Biochemist: The target is barstar from Zymobacter, and the binder is a nanobody.
Target, barstar: MQIPIDGQQIHSFDDFFQQCATALGDEVTWCHDLDGLHELLVTGLPKATTLVWASAATSRAALGDEQYLELVDVLENAVHVQRRFGWAGAFAYQLA
Binder, starting nanobody: QVQLVESGGGLVQPGGSLRLSCVDSRSISSAYSPNWYRQAPGKERELVAALFKSGRTAYADSVKGRFTISRDNAKNTVYLQMRDLKPEDTAVYYCNLQLSYRGPGSPWGQGTQVTVSS

Predicted complex (target, then binder):
Amino acid sequence: MQIPIDGQQIHSFDDFFQQCATALGDEVTWCHDLDGLHELLVTGLPKATTLVWASAATSRAALGDEQYLELVDVLENAVHVQRRFGWAGAFAYQLA
Amino acid sequence: QVQLVESGGGLVQPGGSLRLSCVDSRSISSAYSPNWYRQAPGKERELVAALFKSGRTAYADSVKGRFTISRDNAKNTVYLQMRDLKPEDTAVYYCNLQLSYRGPGSPWGQGTQVTVSS
Repeated sequence: MQIPIDGQQIHSFDDFFQQCATALGDEVTWCHDLDGLHELLVTGLPKATTLVWASAATSRAALGDEQYLELVDVLENAVHVQRRFGWAGAFAYQLA
Repeated sequence: QVQLVESGGGLVQPGGSLRLSCVDSRSISSAYSPNWYRQAPGKERELVAALFKSGRTAYADSVKGRFTISRDNAKNTVYLQMRDLKPEDTAVYYCNLQLSYRGPGSPWGQGTQVTVSS
């Protein structure tokens, strides 16, 4: 499964959460902060899910460096947690 | 300072069960997400089980279906129920409390030894 993120429409954490929810369906409404996003990425995804963040540089400009790096840290940490669990079809992400 | 005491380990035959406990001498807040790790001699410490703030749980594939993480906030205790134990489960088991995905967890305790041998 692929979660497409349109980086031109990311101006806040909530924009990021909403695009994840849209890709995963309306039932994913519990993600309201970075800890919730982290939990979603670790436990709430189909196997072999890849998040593709298109135009990530545009998002960085709109969010600012601090918020952008916080989102990237959540994505990276989720990858590491899934790897430490040893799960097949682990979560991956791409910055484009 | 948060100090965690793990207990409940021991020597058990393959197929046996143990329940590990992790007690915070001060207080374990529901704001923390408890994890269990284990470390066999000469190996890296590995993540075994996690309990998230939502109540969702996650397990390493090697223990899924055999281990259950839970907590009792009234007793400030986190548990790891282990069933159908195998020799490869032999390790020192540690609990850790996470407030956030980013921060370091609580300081490591001494752990509790689990030995599975026939």
No laboratory measurement stands behind what follows; structures and binding effects alike are computational predictions. First trial: F52I in CDR2 with L99R and S100D in CDR3. Is this variant going to bind the target worse?

Structural biologist: Yes, much worse by prediction, so the starting design stays the current lead. In that lead, the binder's Phe52 lies against the target's Glu39, Val42 and Thr43, Leu99 only grazes the target's Asp35, and Ser100 has no steady contact. The variant yields no reliable binding pose, so its new contacts can't be read. Isoleucine lacks phenylalanine's aromatic ring, which may matter, but three substitutions came together and none can be singled out.

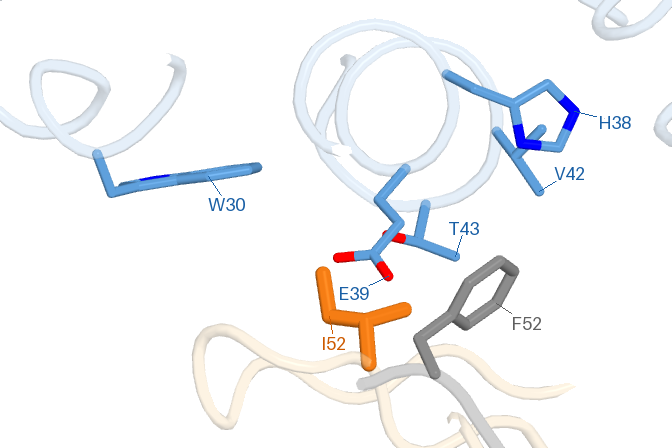
Close-up of F52I, with the old side chain in gray, the new one in orange and the target's Trp30, His38, Glu39, Val42 and Thr43 in blue. Throughout, dashed lines are the polar contacts of just the one model drawn; only those that persist from model to model count as bonds in the text.

Biochemist: Next is A58L alone, at the end of CDR2. Does it outperform the current lead at binding?

Structural biologist: No, it is predicted to underperform, and the lead stays. The binder's Ala58 sits against the target's Phe85 and Trp87. Leu58 keeps Trp87 but trades Phe85 for Thr43. Nearby, the binder's Tyr59 loses its backbone hydrogen bond to Trp87, although Tyr37, Leu47 and Gln98 pick up new contacts with the two target aromatics. Leucine is probably too bulky for this spot.

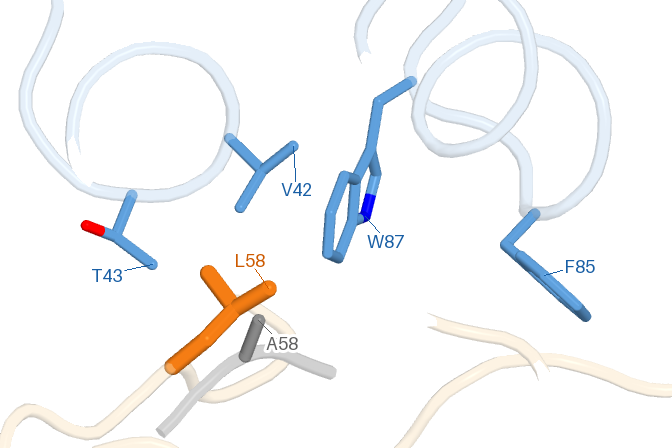
Close-up of A58L, with the target's Val42, Thr43, Phe85 and Trp87.

Biochemist: Now A58L again, joined by K53Q in CDR2 and Q98L in CDR3. Explain what the three do to binding.

Structural biologist: They impair it severely in the prediction, and the lead is unchanged. In the lead, the binder's Lys53 forms a salt bridge with the target's Asp35, while Gln98 has no steady contact. Glutamine has no charge to offer Asp35, which may contribute. Again the model finds no trustworthy pose, so the damage can't be divided among the substitutions; A58L was already unfavorable alone.

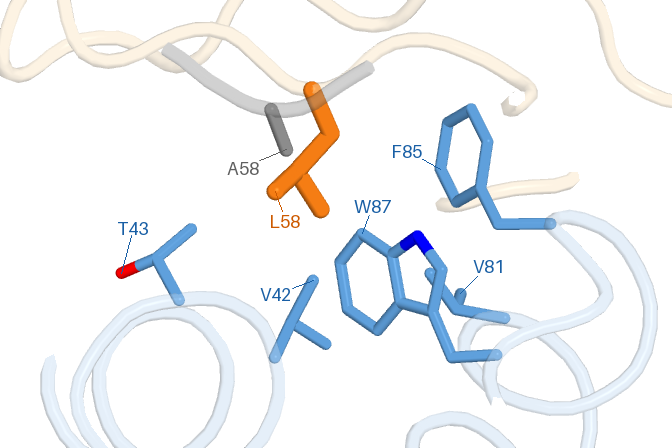
Close-up of A58L in the triple variant, with the target's Val42, Thr43, Val81, Phe85 and Trp87.

Biochemist: R102E reverses a charge in CDR3. Is this variant going to bind worse?

Structural biologist: No, about equally, according to the prediction, so the lead is kept. The binder's Arg102 bridges two target acids, Glu70 and Asp73; Glu102 holds no steady contact. Losing that bridge, and placing an acid near acids, would be expected to hurt. The contacts don't explain why it doesn't.

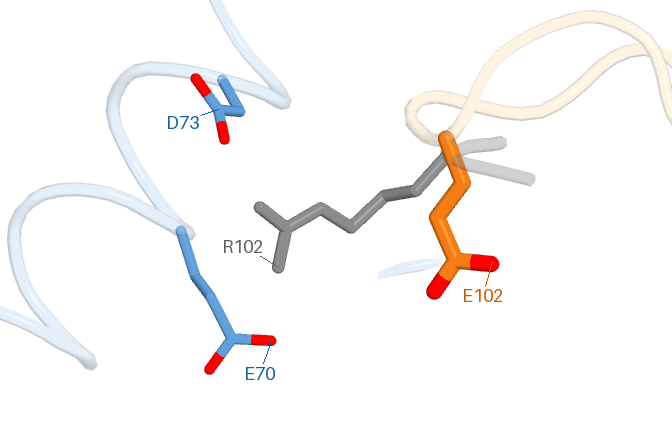
Close-up of R102E, with the target's Glu70 and Asp73.

Biochemist: T57G, in CDR2, is next. Does it outperform the current lead?

Structural biologist: Yes, it is predicted to outperform it, and it becomes the current lead. Neither Thr57 nor Gly57 steadily touches the target; the changes are in the neighbors. The binder's Arg56 leaves the target's Trp30 and forms a salt bridge with Glu39, Lys53 lies closer along Asp35, and Arg102 gains contact with Asp73. Glycine is the most flexible residue, so it may let this loop settle better.

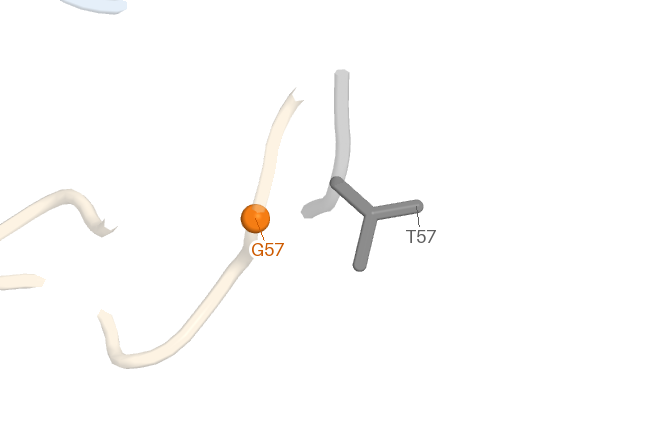
Close-up of T57G, where no target residue is close enough to be drawn.

Biochemist: Back to position 58, with A58T on the new lead. Explain its effect on binding.

Structural biologist: It impairs binding, the prediction says, and the T57G design remains the lead. Thr58 keeps the alanine's contacts with the target's Phe85 and Trp87 and adds Thr43. The binder's Arg56 also gains a hydrogen bond to Thr43. More contacts, then, but a poorer result. As with leucine, the likeliest reading is that anything larger than alanine fits badly here.

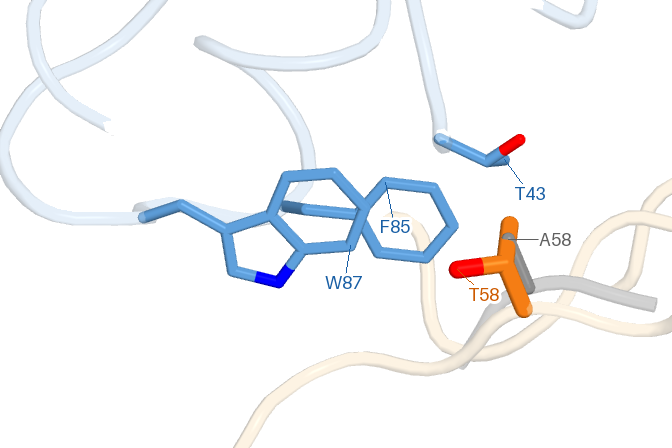
Close-up of A58T, with the target's Thr43, Phe85 and Trp87.

Biochemist: K53R keeps the positive charge in CDR2. Is it going to bind worse?

Structural biologist: No, about equally, as modelled, so the lead stands. Lys53 pairs with the target's Asp35; Arg53 pairs with both Asp33 and Asp35. The binder's Arg102 also gains a salt bridge with Glu70, but Tyr101 loses a hydrogen bond to Asp35 and its contact with Asn77. The gains and losses may roughly cancel.

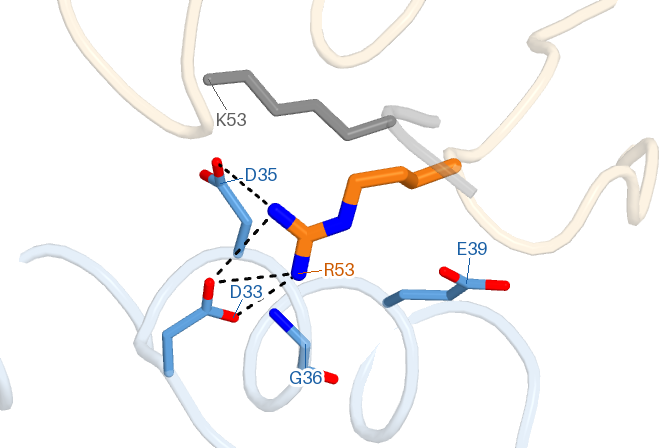
Close-up of K53R, with the target's Asp33, Asp35, Gly36 and Glu39.

Biochemist: Three together: P34L in CDR1, with Q98E and L99G in CDR3. Does this variant outperform the current lead?

Structural biologist: Yes, it is predicted to do better, and all three substitutions carry forward in the new lead. The binder's Gln98 only brushed the target's Asn77. Glu98 hydrogen-bonds to Asn77, lies against Val81 and forms a salt bridge with Arg84, a sensible pairing of opposite charges. Gly99 adds a backbone hydrogen bond to Asn77. Position 34 touches nothing before or after. The binder's Tyr32 now reaches Asp73, Val74 and Asn77, while Tyr101 gives up some contacts. No single substitution can claim the gain.

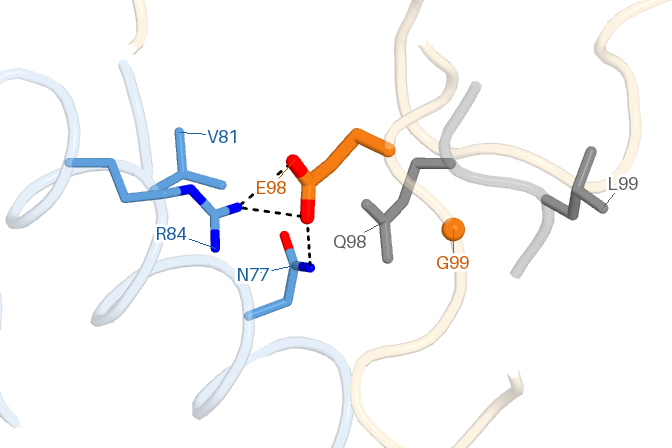
Close-up of Q98E and L99G, with the target's Asn77, Val81 and Arg84.

Biochemist: Y32E in CDR1 comes with F52L and R56D in CDR2. Explain what they do to binding.

Structural biologist: They impair it badly in the prediction, and the lead stays. Before the change, the binder's Tyr32 hydrogen-bonds to the target's Asp73, Phe52 rests on His38, Glu39, Val42 and Thr43, and Arg56 bridges to Glu39. The variant gives no dependable pose. Two new acids near Asp73 and Glu39 would be expected to repel them, though the separate effects remain unknown.

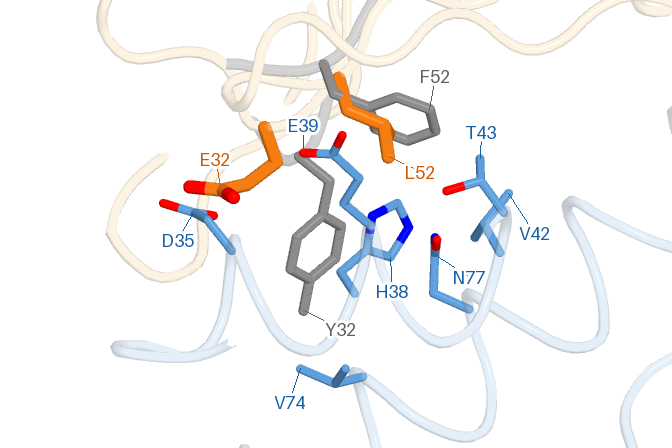
Close-up of Y32E and F52L, the variant laid onto the earlier design's pose, with the target's Asp35, His38, Glu39, Val42, Thr43, Val74 and Asn77.

Biochemist: R56T and Y59S in CDR2, plus Y101T in CDR3. Is this variant going to bind worse?

Structural biologist: Yes, worse by prediction; the lead is retained. Thr56 swaps the salt bridge with the target's Glu39 for a hydrogen bond. Ser59 loses the backbone hydrogen bond to Trp87. Thr101 keeps its backbone hydrogen bond to Asp73 and adds another, but gives up tyrosine's contacts with Glu76, Asn77 and His80. The smaller side chains probably leave less contact surface, but the trial doesn't say which loss counts most.

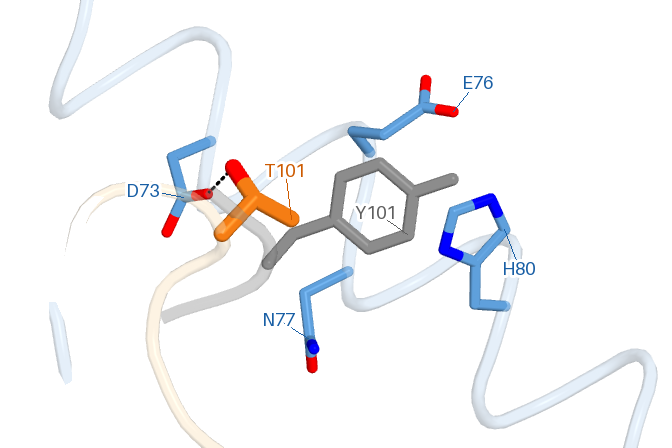
Close-up of Y101T, with the target's Asp73, Glu76, Asn77 and His80.

Biochemist: K53N in CDR2, with E98Q and S100N in CDR3. Does it outperform the current lead?

Structural biologist: No, the two are predicted to perform alike, and the lead is kept. Asn53 replaces the salt bridge to the target's Asp35 with a hydrogen bond. Gln98 still lies against Asn77 and Val81 but loses its hydrogen bond to Asn77 and its salt bridge with Arg84. Asn100 merely grazes Asp73, where Ser100 had a hydrogen bond. The contacts look poorer, and they don't explain the even result.

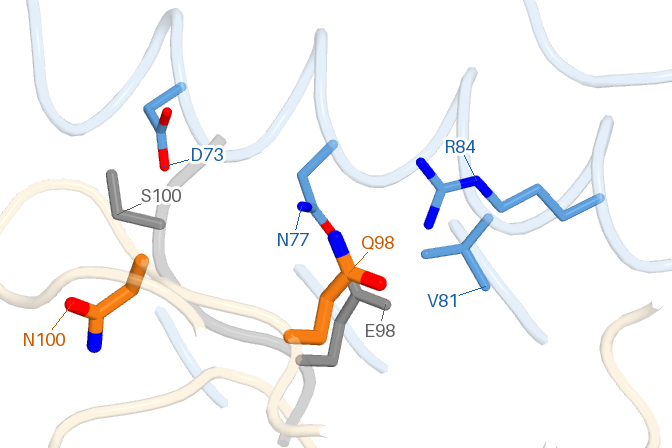
Close-up of E98Q and S100N, with the target's Asp73, Asn77, Val81 and Arg84.

Biochemist: F52Y in CDR2, with G99N and S100K in CDR3. Explain the effect on binding.

Structural biologist: Binding is strongly impaired in the prediction, and the lead doesn't change. Tyr52 keeps the target's Glu39, Val42 and Thr43 but loses His38. Asn99 and Lys100 lose the hydrogen bonds that Gly99 and Ser100 made to Asn77 and Asp73. The binder's Tyr32 also swings from Asp73, Val74 and Asn77 toward Asp35 and His38. Bulkier side chains at 99 and 100 may disturb CDR3, but the three effects can't be separated.

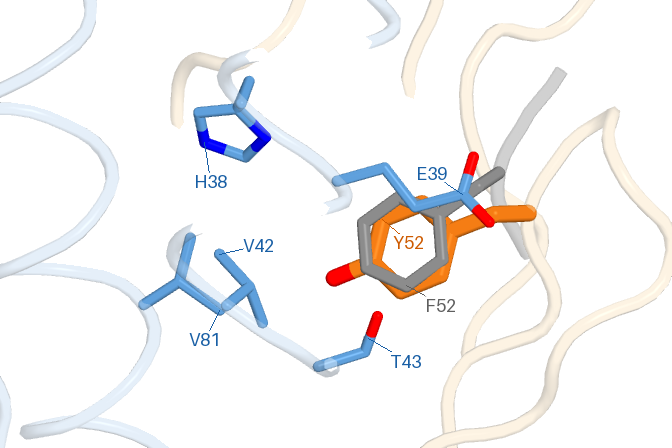
Close-up of F52Y, with the target's His38, Glu39, Val42, Thr43 and Val81.

Biochemist: S29L, alone in CDR1. Is it going to bind worse?

Structural biologist: Yes, far worse by prediction, so the lead remains. Position 29 has no steady target contact with either residue. However, the binder's Tyr32, in the same loop, loses the target's His38, Asp73 and Val74, while Tyr101 picks up His38 and Val74. A large greasy side chain may upset the loop that positions Tyr32; that is an indirect explanation, not one the contacts prove.

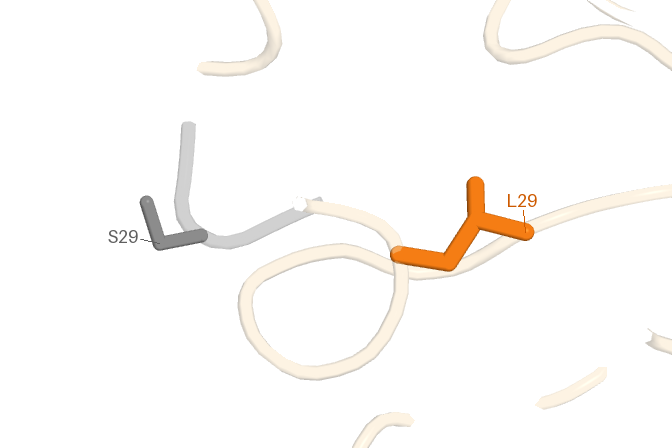
Close-up of S29L, the old binder laid onto the new pose, where no target residue is close enough to be drawn.

Biochemist: L34P and G57T restore two starting residues, and E98Q joins them. Does this variant outperform the lead?

Structural biologist: No, it is predicted to underperform by a wide margin, and the lead holds. Positions 34 and 57 touch nothing in either version. Gln98 loses every steady contact Glu98 had with the target's Asn77, Val81 and Arg84, and the binder's Tyr32 again loses His38, Asp73 and Val74. Removing the charge opposite Arg84 may contribute, but E98Q was tolerated in other company, so the blame stays shared.

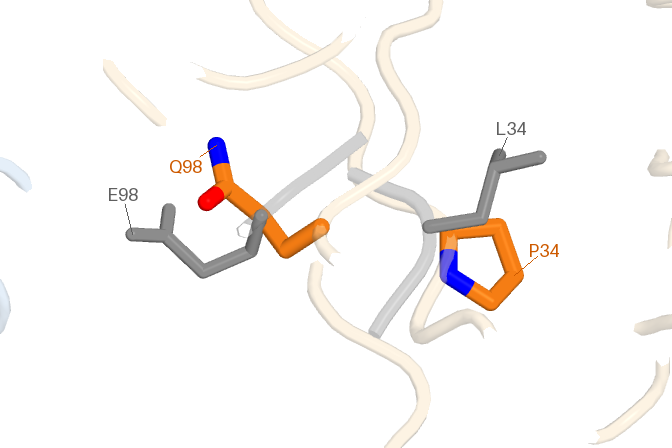
Close-up of E98Q and L34P, the old binder laid onto the new pose, where no target residue is close enough to be drawn.

Biochemist: K53R and G57T in CDR2, with E98Q in CDR3. Explain what they do to binding.

Structural biologist: They impair it, the prediction says, and the lead is unchanged. Arg53 again pairs with the target's Asp33 and Asp35, and Thr57 just reaches Thr43, but Gln98 has no steady contact. The whole pose shifts, taking the binder's Tyr32 from Asp73, Val74 and Asn77 to Asp35, His38 and Glu39. K53R was neutral alone in an earlier lead, so G57T, E98Q or the combination is the likelier source.

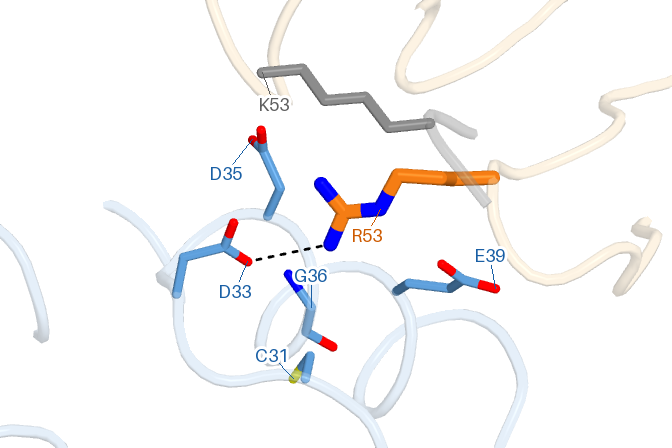
Close-up of K53R in the triple variant, with the target's Cys31, Asp33, Asp35, Gly36 and Glu39.

Biochemist: Y32F in CDR1, with F52Y and Y59F in CDR2. Is this variant going to bind worse?

Structural biologist: Yes, far worse as modelled, and the lead stays. Phe32 has no hydroxyl, so it can't replace tyrosine's hydrogen bond to the target's Asp73; it lies by Asp35, His38 and Glu39 instead. Tyr52 loses His38, while Phe59 keeps its backbone hydrogen bond to Trp87. The pose shifts, costing the binder's Ala50 its contact with Phe85 and Lys53 its salt bridge with Asp35. No one substitution can be held responsible.

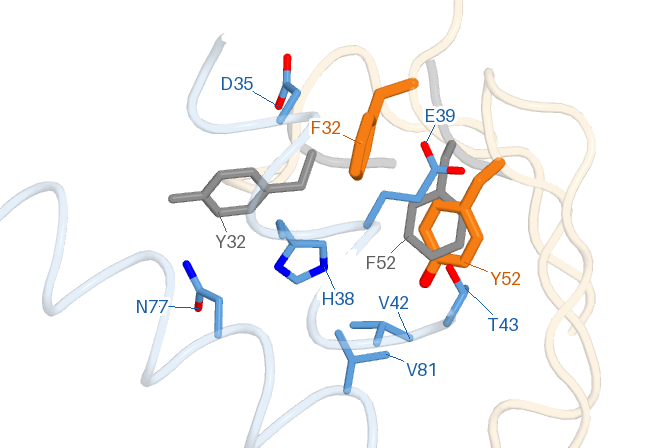
Close-up of F52Y and Y32F, with the target's Asp35, His38, Glu39, Val42, Thr43, Asn77 and Val81.

Biochemist: A50L and A58Y in CDR2, with Y101N in CDR3. Does it outperform the current lead?

Structural biologist: No, it is predicted to fall far short, so the lead stays. Leu50 still meets the target's Phe85, but Tyr58 exchanges Phe85 for Thr43, and the backbone hydrogen bond from the binder's Tyr59 to Trp87 disappears. Asn101 loses all of tyrosine's contacts with Asp73, Glu76, Asn77 and His80. Crowding at 58 fits the earlier trials there, though the shares remain unresolved.

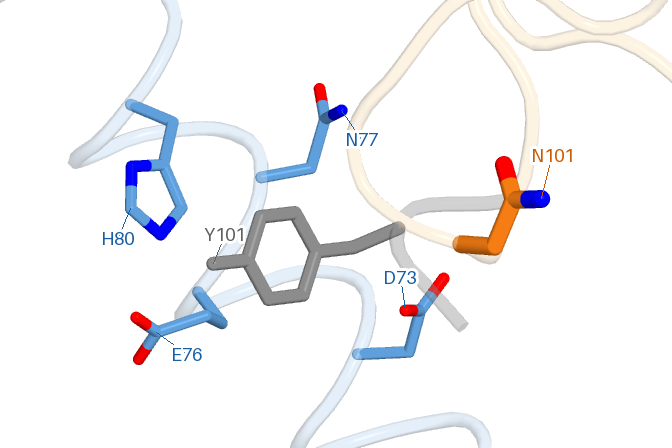
Close-up of Y101N, with the target's Asp73, Glu76, Asn77 and His80.

Biochemist: K53H, alone in CDR2. Explain what it does to binding.

Structural biologist: It enhances binding, by prediction, and becomes the current lead. His53 still lies against the target's Asp35 but no longer forms lysine's salt bridge. Histidine's flat aromatic ring may suit this spot, yet the contacts alone don't show why losing a salt bridge accompanies a gain.

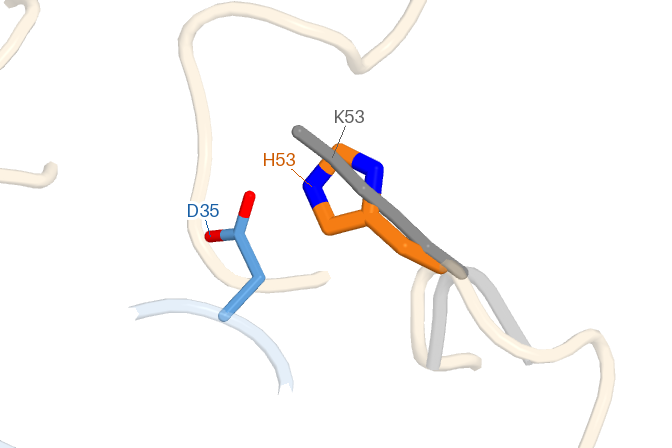
Close-up of K53H, with the target's Asp35.

Biochemist: Which design is the overall best?

Structural biologist: This one, carrying T57G, P34L, Q98E, L99G and K53H, and predicted to bind far better than the start.
Final nanobody: QVQLVESGGGLVQPGGSLRLSCVDSRSISSAYSLNWYRQAPGKERELVAALFHSGRGAYADSVKGRFTISRDNAKNTVYLQMRDLKPEDTAVYYCNLEGSYRGPGSPWGQGTQVTVSS

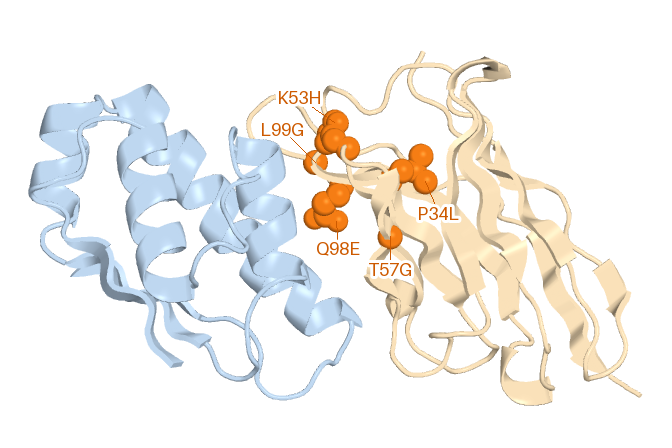
The whole final complex, with the target in pale blue, the binder in pale orange and the side chains that differ from the start as orange spheres.

Biochemist: What, then, does this target want from a binder?

Structural biologist: The predictions favor small residues beside the target's Phe85 and Trp87. Alanine at 58 is the clearest case: leucine and threonine each hurt alone. Alanine at 50 also fits, though leucine was tried only in company. The binder's Leu47 and the backbone of Tyr59 complete that edge.

Phenylalanine at 52 suits the patch of Glu39, Val42 and Thr43. Isoleucine, leucine and tyrosine all appeared in much weaker variants, but never alone. Nearby, Arg56 answers Glu39, and glycine at 57 is favored without touching the target. At 53, facing Asp35, histidine is preferred; lysine and arginine are about equal, so more charge isn't automatically better.

Toward Asp73, Val74 and Asn77, the predictions favor tyrosine at 32, and at 101 a tyrosine over threonine or asparagine, though those replacements were always grouped. Glutamate at 98 matches Arg84 and Asn77, but glutamine's mixed record leaves its necessity open. Arg102 meets target acids, yet reversing its charge cost nothing in the starting design.

What to avoid: bulk at 58, leucine at 29 and, more tentatively, new acids facing Asp73 or Glu39. Residues that never touch the target still deserve care, because 29 and 57 both changed the prediction through their neighbors.